Mutating a minibinder against HypA

The target was the hydrogenase maturation factor HypA from Polaromonas naphthalenivorans.

Target sequence: MHEASLAGGILKLVEDAARREAFQRVTVLRLEVGQLAGVELRALKFALEAIAPGTALDGARLEFEEPAGQAWCMACSQTVPLAARGMACTGCGSYQLQPTGGTELRVMDMLVADE

Starting binder: QRRIKVGEILKPPDNLSNEEKKEILRAILRAFLKTGKSEEIEEKFEKLLKSDGISEEKIMELIEDIKEVRAKQ

This is the structural model for those sequences.
């Protein structure tokens, strides 16, 4: 749902880095997108691949780390797996959950070539 | 080749201002113009850049149009 502007933001970040670090292209872009980040990876990959030609991302391999969703249940005081936002605690059925893992949304690093 | 550590946390789209979305649109248009040419796509970008509300759906539609135009070339 939000993948278009996210892809454009990643492009801007990479292009800014290319100017700052004086590289010409990215060979591998490593992204961390948690299960609870609200991002459909197929859509993000589609958007990135569509806008990449001619840019530093042209031809780059996209690698995704997908941390699993986890939440602290305030009702039963334990960490439980959480497959999606809005689901109940698997231990007690409470909805009083605080995500503790799987909310990551960042560029980890990239392998670059100077020419 | 070398590794550049980034670690940059990406701003969720719901937290983006209209001006931040316009900056993103300009970046996408610049990228398209490096390898593509389409008066129709450029007009769609310019119209969206002048709007008071930029939806994710509209940005994705433009990205799909870019991919389609490139596939015909």
């Amino acid at each position: 749902m939000h993948e278009a502007s996210l892809a454009g933001g990643i492009l801007k970040l990479v292009e800014d880095a290319a100017r700052r670090e004086a590289f010409q292209r990215v060979t591998v872009l490593r992204l961390e997108v948690g299960q609870l980040a609200g991002v459909e990876l197929r859509a993000l990959k589609f958007a990135l691949e569509a806008i990449a030609p001619g840019t530093a991302l042209d031809g780059a391999r996209l690698e995704f780390e997908e941390p699993a969703g986890q939440a602290w249940c305030m009702a039963c005081s334990q960490t439980v797996p959480l497959a999606a936002r809005g689901m109940a605690c698997t231990g007690c059925g409470s909805y009083q959950l605080q995500p503790t893992g799987g909310t990551e949304l960042r560029v980890m690093d990239m392998l670059v070539a100077d020419e | 080749q070398r590794r550049i550590k980034v670690g940059e946390i990406l701003k969720p789209p719901d937290n983006l201002s209209n001006e931040e979305k316009k900056e993103i649109l300009r970046a996408i248009l610049r990228a398209f113009l490096k390898t593509g040419k389409s008066e129709e796509i450029e007009e769609k970008f310019e119209k969206l850049l002048k709007s008071d509300g930029i939806s994710e759906e509209k940005i994705m539609e433009l990205i799909e149009d870019i991919k389609e135009v490139r596939a015909k070339q």

Every structure and binding effect described here was predicted by computation rather than measured.

Round 1 made Q1N, E56D and K67A in the starting binder, the first template. Q1 had touched target T27 and L111, E56 had hydrogen bonded to target A4 and S5, and K67 had lain against target F46 and A50. The variant's predicted grip was no tighter or looser than before, so the template stayed. D56 added bonds to the backbone of target H2 and E3, while A67 lost target A50, so gains and losses may have cancelled.

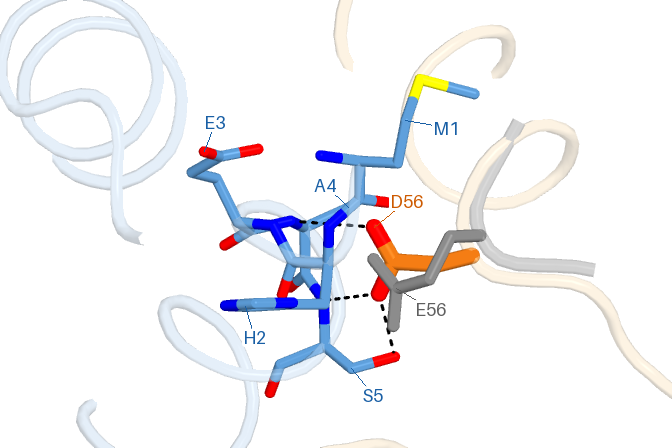
E56D beside target M1 to S5, with the old side chain gray, the new one orange and target residues blue. Only one of the repeated predictions is pictured each time, with dashes for its possible hydrogen bonds; the text goes by what most predictions agree on, which may be fewer bonds.

Round 2 tried I4R, V6Y and P13Q. I4 and V6 had paired with the target's strand at M110 and M108, and P13 had touched target H2. Predicted affinity was slightly compromised, and the mutations were dropped. The binder's strand slid by two residues: Y6 took I4's place by target F23, and R4 formed a salt bridge with target D114. Q13 made no lasting contact. The largely nonpolar site probably suited tyrosine better than arginine.

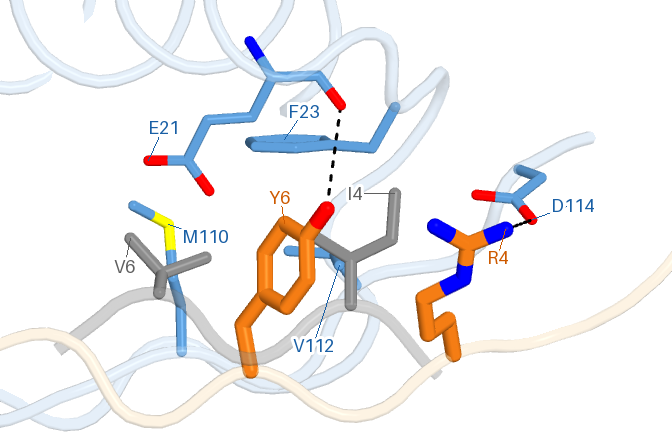
V6Y and I4R near target E21, F23, M110, V112 and D114, with the old binder overlaid on the new pose.

Round 3 combined Q1L, I9D, P13F and E64V. The old residues had, respectively, bonded to target T27, grazed target L105 and R106, touched target H2 and leaned on target F46. This binder was predicted to underperform the template by far. D9 gained a salt bridge to target R106, but L1 lost the T27 bond, F13 moved to target S5 and V64 left F46. No single mutation could be blamed.

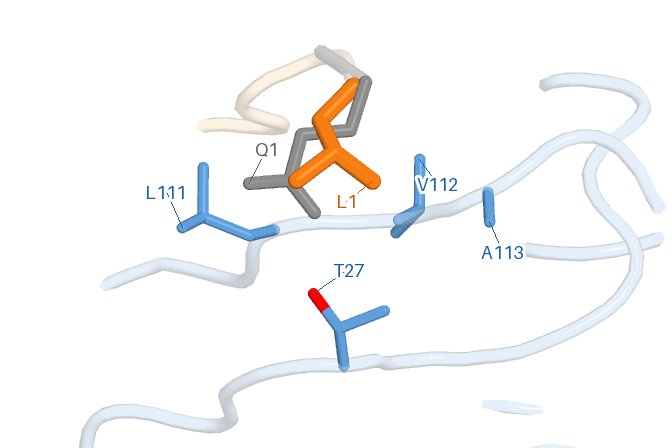
Q1L with target T27, L111, V112 and A113.

Round 4 made E8Y and R70Y. E8 had rested on target L13, and R70 had bonded to the backbone of target A50 and P53. The modelled grip was about the same, and the template stayed. The tyrosines kept contact with L13 and P53, and the lost arginine bonds were perhaps of little value.

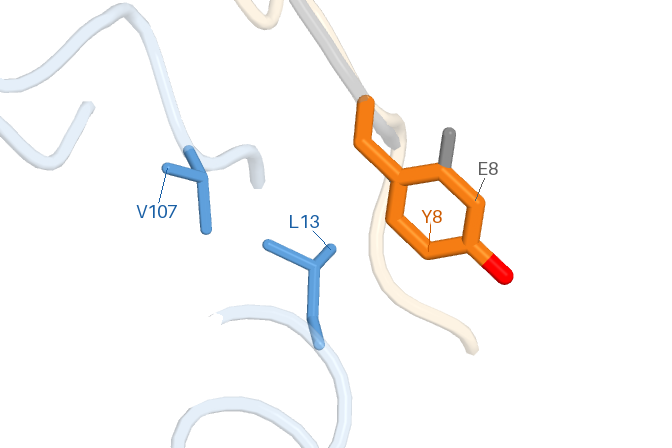
E8Y with target L13 and V107.

Round 5 tried R3W and E56R. R3 had formed a salt bridge with target D109, and E56 had sat at the start of the target's first helix. Predicted affinity was severely compromised, and the binder could not be placed reliably. The exposed backbone amides at the start of a helix favor an acid, so arginine was plausibly a poor match, though R3W may also have contributed.

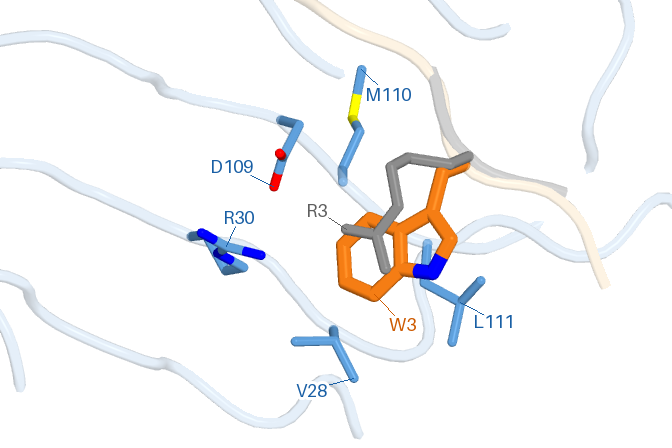
R3W with target V28, R30 and D109 to L111.

Round 6 paired I28S with E56S. I28 had nestled against target G8 and I51, and E56 had capped that same helix. The pair was predicted to fall far short of the template, again with no trustworthy docked position. Removing both a hydrophobic contact and the cap's charge was probably too much.

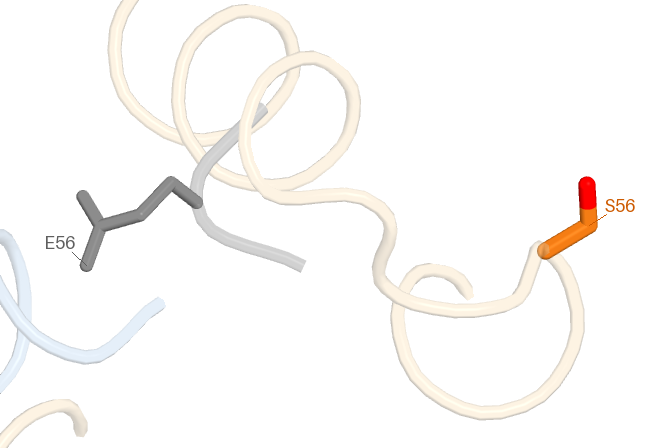
E56S, with the old binder overlaid on the new pose and no target residue near enough to draw.

Round 7 made G7N and E8V. G7 had paired with the backbone of target V107 and M108, and E8 had met target V107 and L13. The predicted grip was tighter than before, and this became the template. Those contacts survived, and N7 added a hydrogen bond to target R106. That bond may have helped, as may valine's preference for strands and for a nonpolar neighbor like L13.

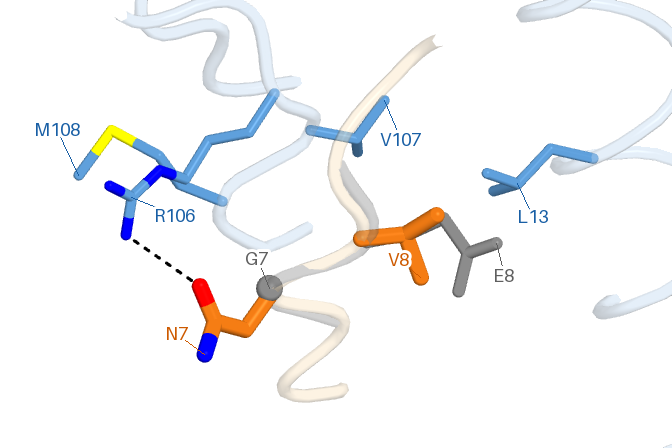
G7N and E8V with target L13, R106, V107 and M108.

Round 8 tried P12K, K34R and E56D. P12 had brushed target L105, K34 had formed a salt bridge with target E15, and E56 still capped the helix. Predicted affinity was essentially unaltered, so none was kept. K12, R34 and D56 added bonds to the target's backbone at A37, G54 and E3, respectively. Lost contacts with target I51 and A50 may have offset them.

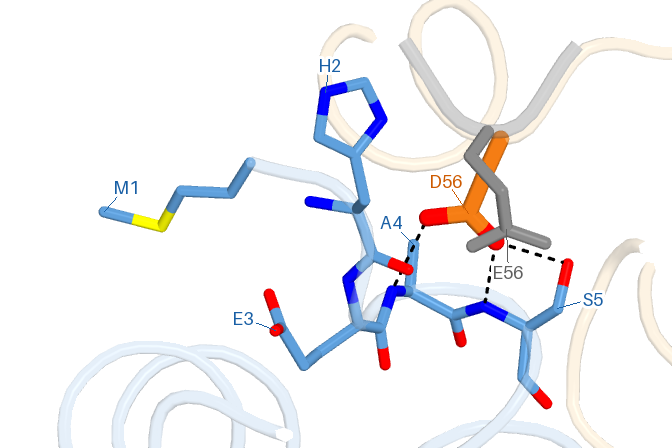
E56D with target M1 to S5.

Round 9 combined R3Y, I24H, T35P and I59F. R3 had paired with target D109, I24 had covered target S5, G8 and G9, T35 had skimmed target P53 and G54, and I59 had touched target A4. The binder bearing them greatly underperformed the template in the prediction. Y3 traded the salt bridge for a hydrogen bond, K34 lost its bridge, and E56 lost its bonds to the backbone of target A4 and S5. The rings at 24 and 59 may have displaced the cap, and proline may have distorted the binder's helix.

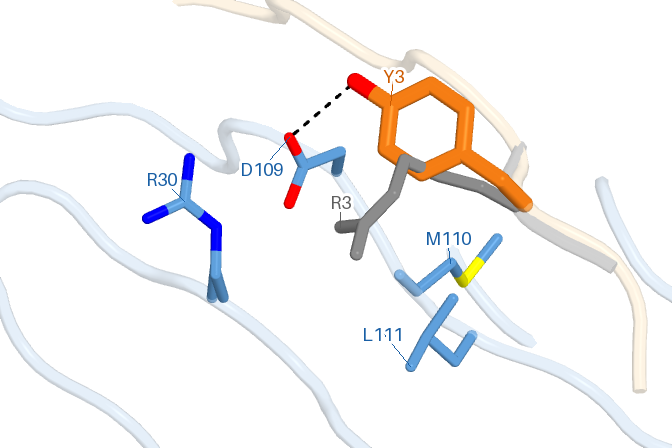
R3Y with target R30, D109, M110 and L111.

Round 10 made Q1S, N7I and L10M. Q1 and N7 had bonded to target T27 and R106, and L10 had sat among target L6, I10 and L105 to V107. The computed grip was looser than before, and the template stood. M10 kept leucine's contacts and added target G9, so the two lost side-chain hydrogen bonds seemed the likelier cause.

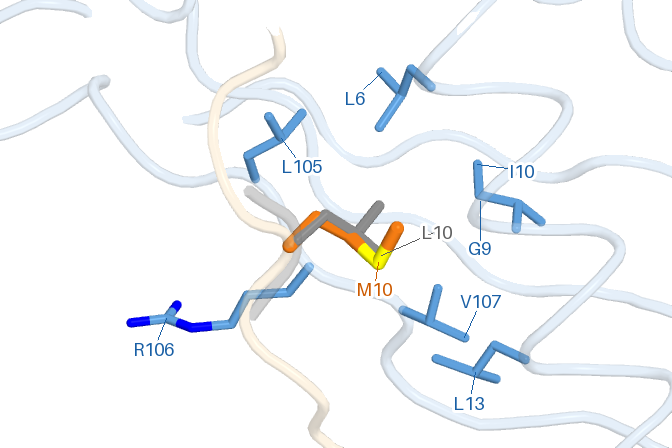
L10M among target L6, G9, I10, L13 and L105 to V107.

Round 11 tried S17T, A27V and E56D. S17 had no regular partner, A27 had touched target K12, and E56 had held target A4 and S5. Expected affinity was about unaltered, and the template stayed. T17 remained free, V27 reached target L11, and D56 again bonded to the backbone of target E3, additions apparently too small to matter.

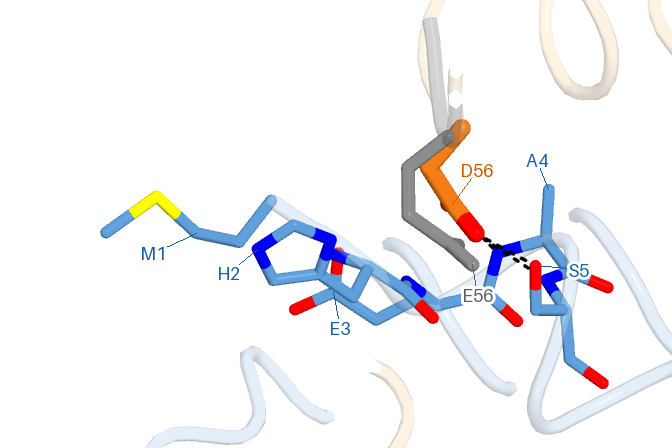
E56D near target M1, H2, E3, A4 and S5.

Round 12 combined Q1N, I9E, P12K and P13N. Q1 had bonded to target T27, I9 and P12 had grazed target L105, and P13 had touched target H2. This binder was predicted to outperform the template and replaced it. N1 and E9 made only glancing contacts, but binder K12 lay against target H2 and L105 and bonded to the backbone of target A37, while N13 bonded to target S5. Better anchoring of this loop was the likely reason, although P12K had brought no net gain in other company in round 8.

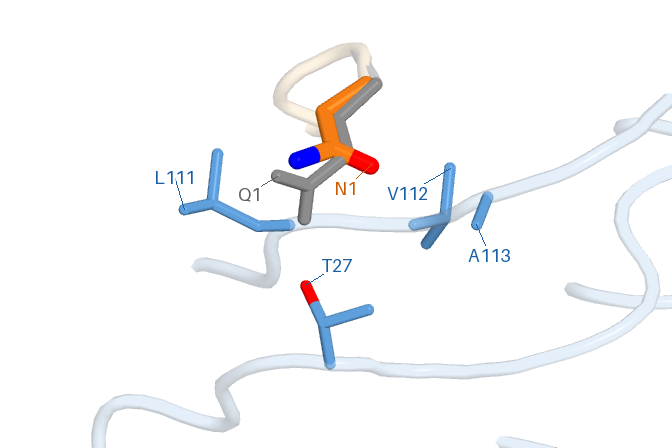
Q1N with target T27, L111, V112 and A113.

Round 13 made N15E, S55T and E56D. N15 and S55 had no stable contacts, while E56 now bonded to the backbone of target E3, A4 and S5. The predicted grip was slightly tighter, and all three were carried forward. Binder E15 and T55 stayed free, and D56 extended the cap to target H2. The shorter acid may have fitted better here, but three earlier variants containing it had only tied, so its share was uncertain.

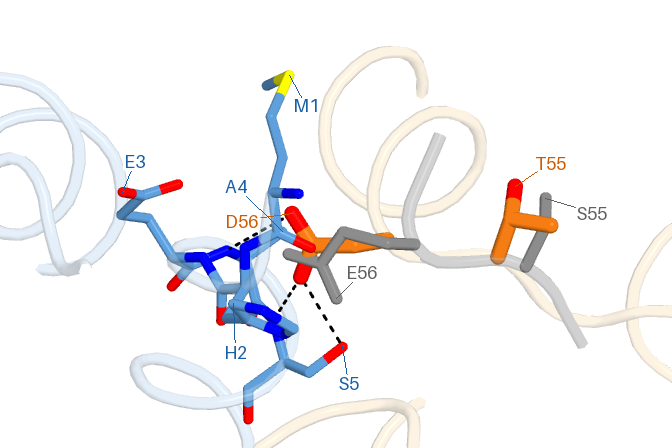
E56D and S55T with target M1 to S5.

Round 14 tried N7I and K12Y. N7 had bonded to target R106, and binder K12 had met target H2, A37 and L105. Predicted affinity was slightly compromised, and neither was kept. Y12 preserved lysine's contacts, whereas I7 lost the R106 bond, as in round 10. That loss probably mattered, even though binder E9 now formed a salt bridge with R106.

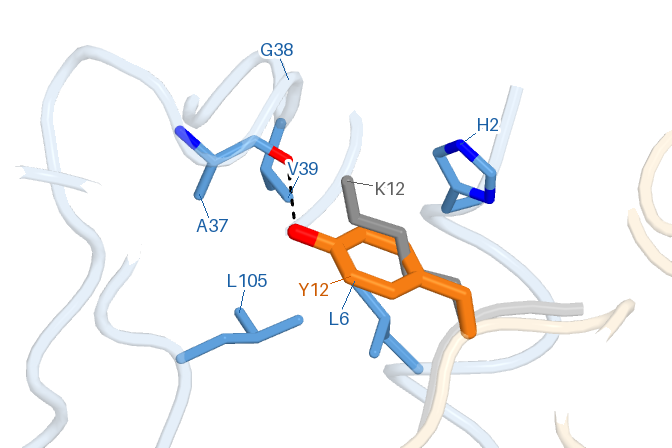
K12Y with target H2, L6, A37 to V39 and L105.

Round 15 made V6E, I24T and I63W. V6 had sat among target L13, V107, D109 and M110, I24 over target G8 and G9, and I63 against target A4, A47 and I51. The binder bearing them was predicted to underperform the template. E6 gained a salt bridge to target R20 and W63 a bond to the backbone of target A4, but T24 lost G9 and W63 lost A47. A charge in greasy surroundings and poorer helix packing may have outweighed the gains.

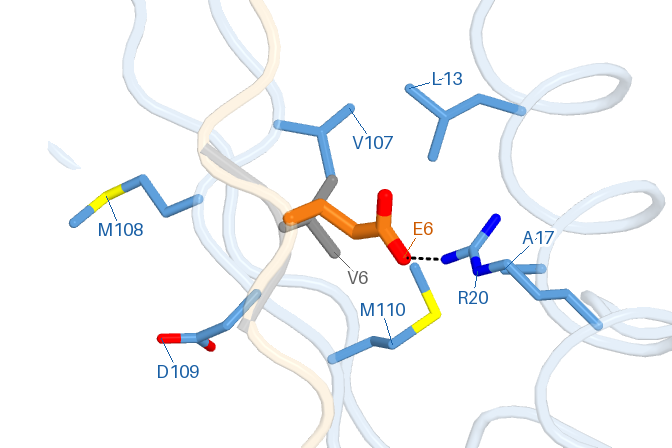
V6E with target L13, A17, R20 and V107 to M110.

The best design came from round 13 and was predicted to bind far better than the start. It carried Q1N, G7N, E8V, I9E, P12K, P13N, N15E, S55T and E56D.

Final binder: NRRIKVNVELKKNDELSNEEKKEILRAILRAFLKTGKSEEIEEKFEKLLKSDGITDEKIMELIEDIKEVRAKQ

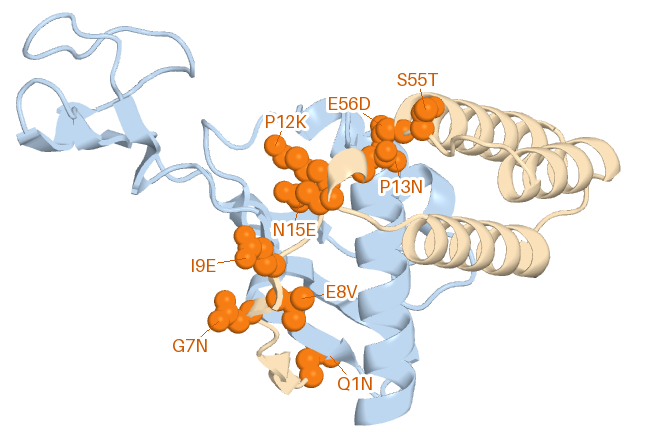
The final complex, with the target pale blue, the binder pale orange and the mutated side chains as orange spheres.

Overall, the predictions favored a binder whose backbone paired with target L105 to V112, with aliphatic side chains at binder positions 4, 6, 8 and 10, arginine at 3 facing target D109, and asparagine at 7 reaching target R106. They favored a loop anchored by K12 and N13, isoleucines at 24, 28, 59 and 63 against the target's helices, and either acid at 56 to cap its first helix. They argued against charges at 4 or 6, isoleucine at 7, rings or small polar residues in place of the helix isoleucines, proline at 35, and losing the acid at 56. Because mutations always came in groups, each preference remained an inference.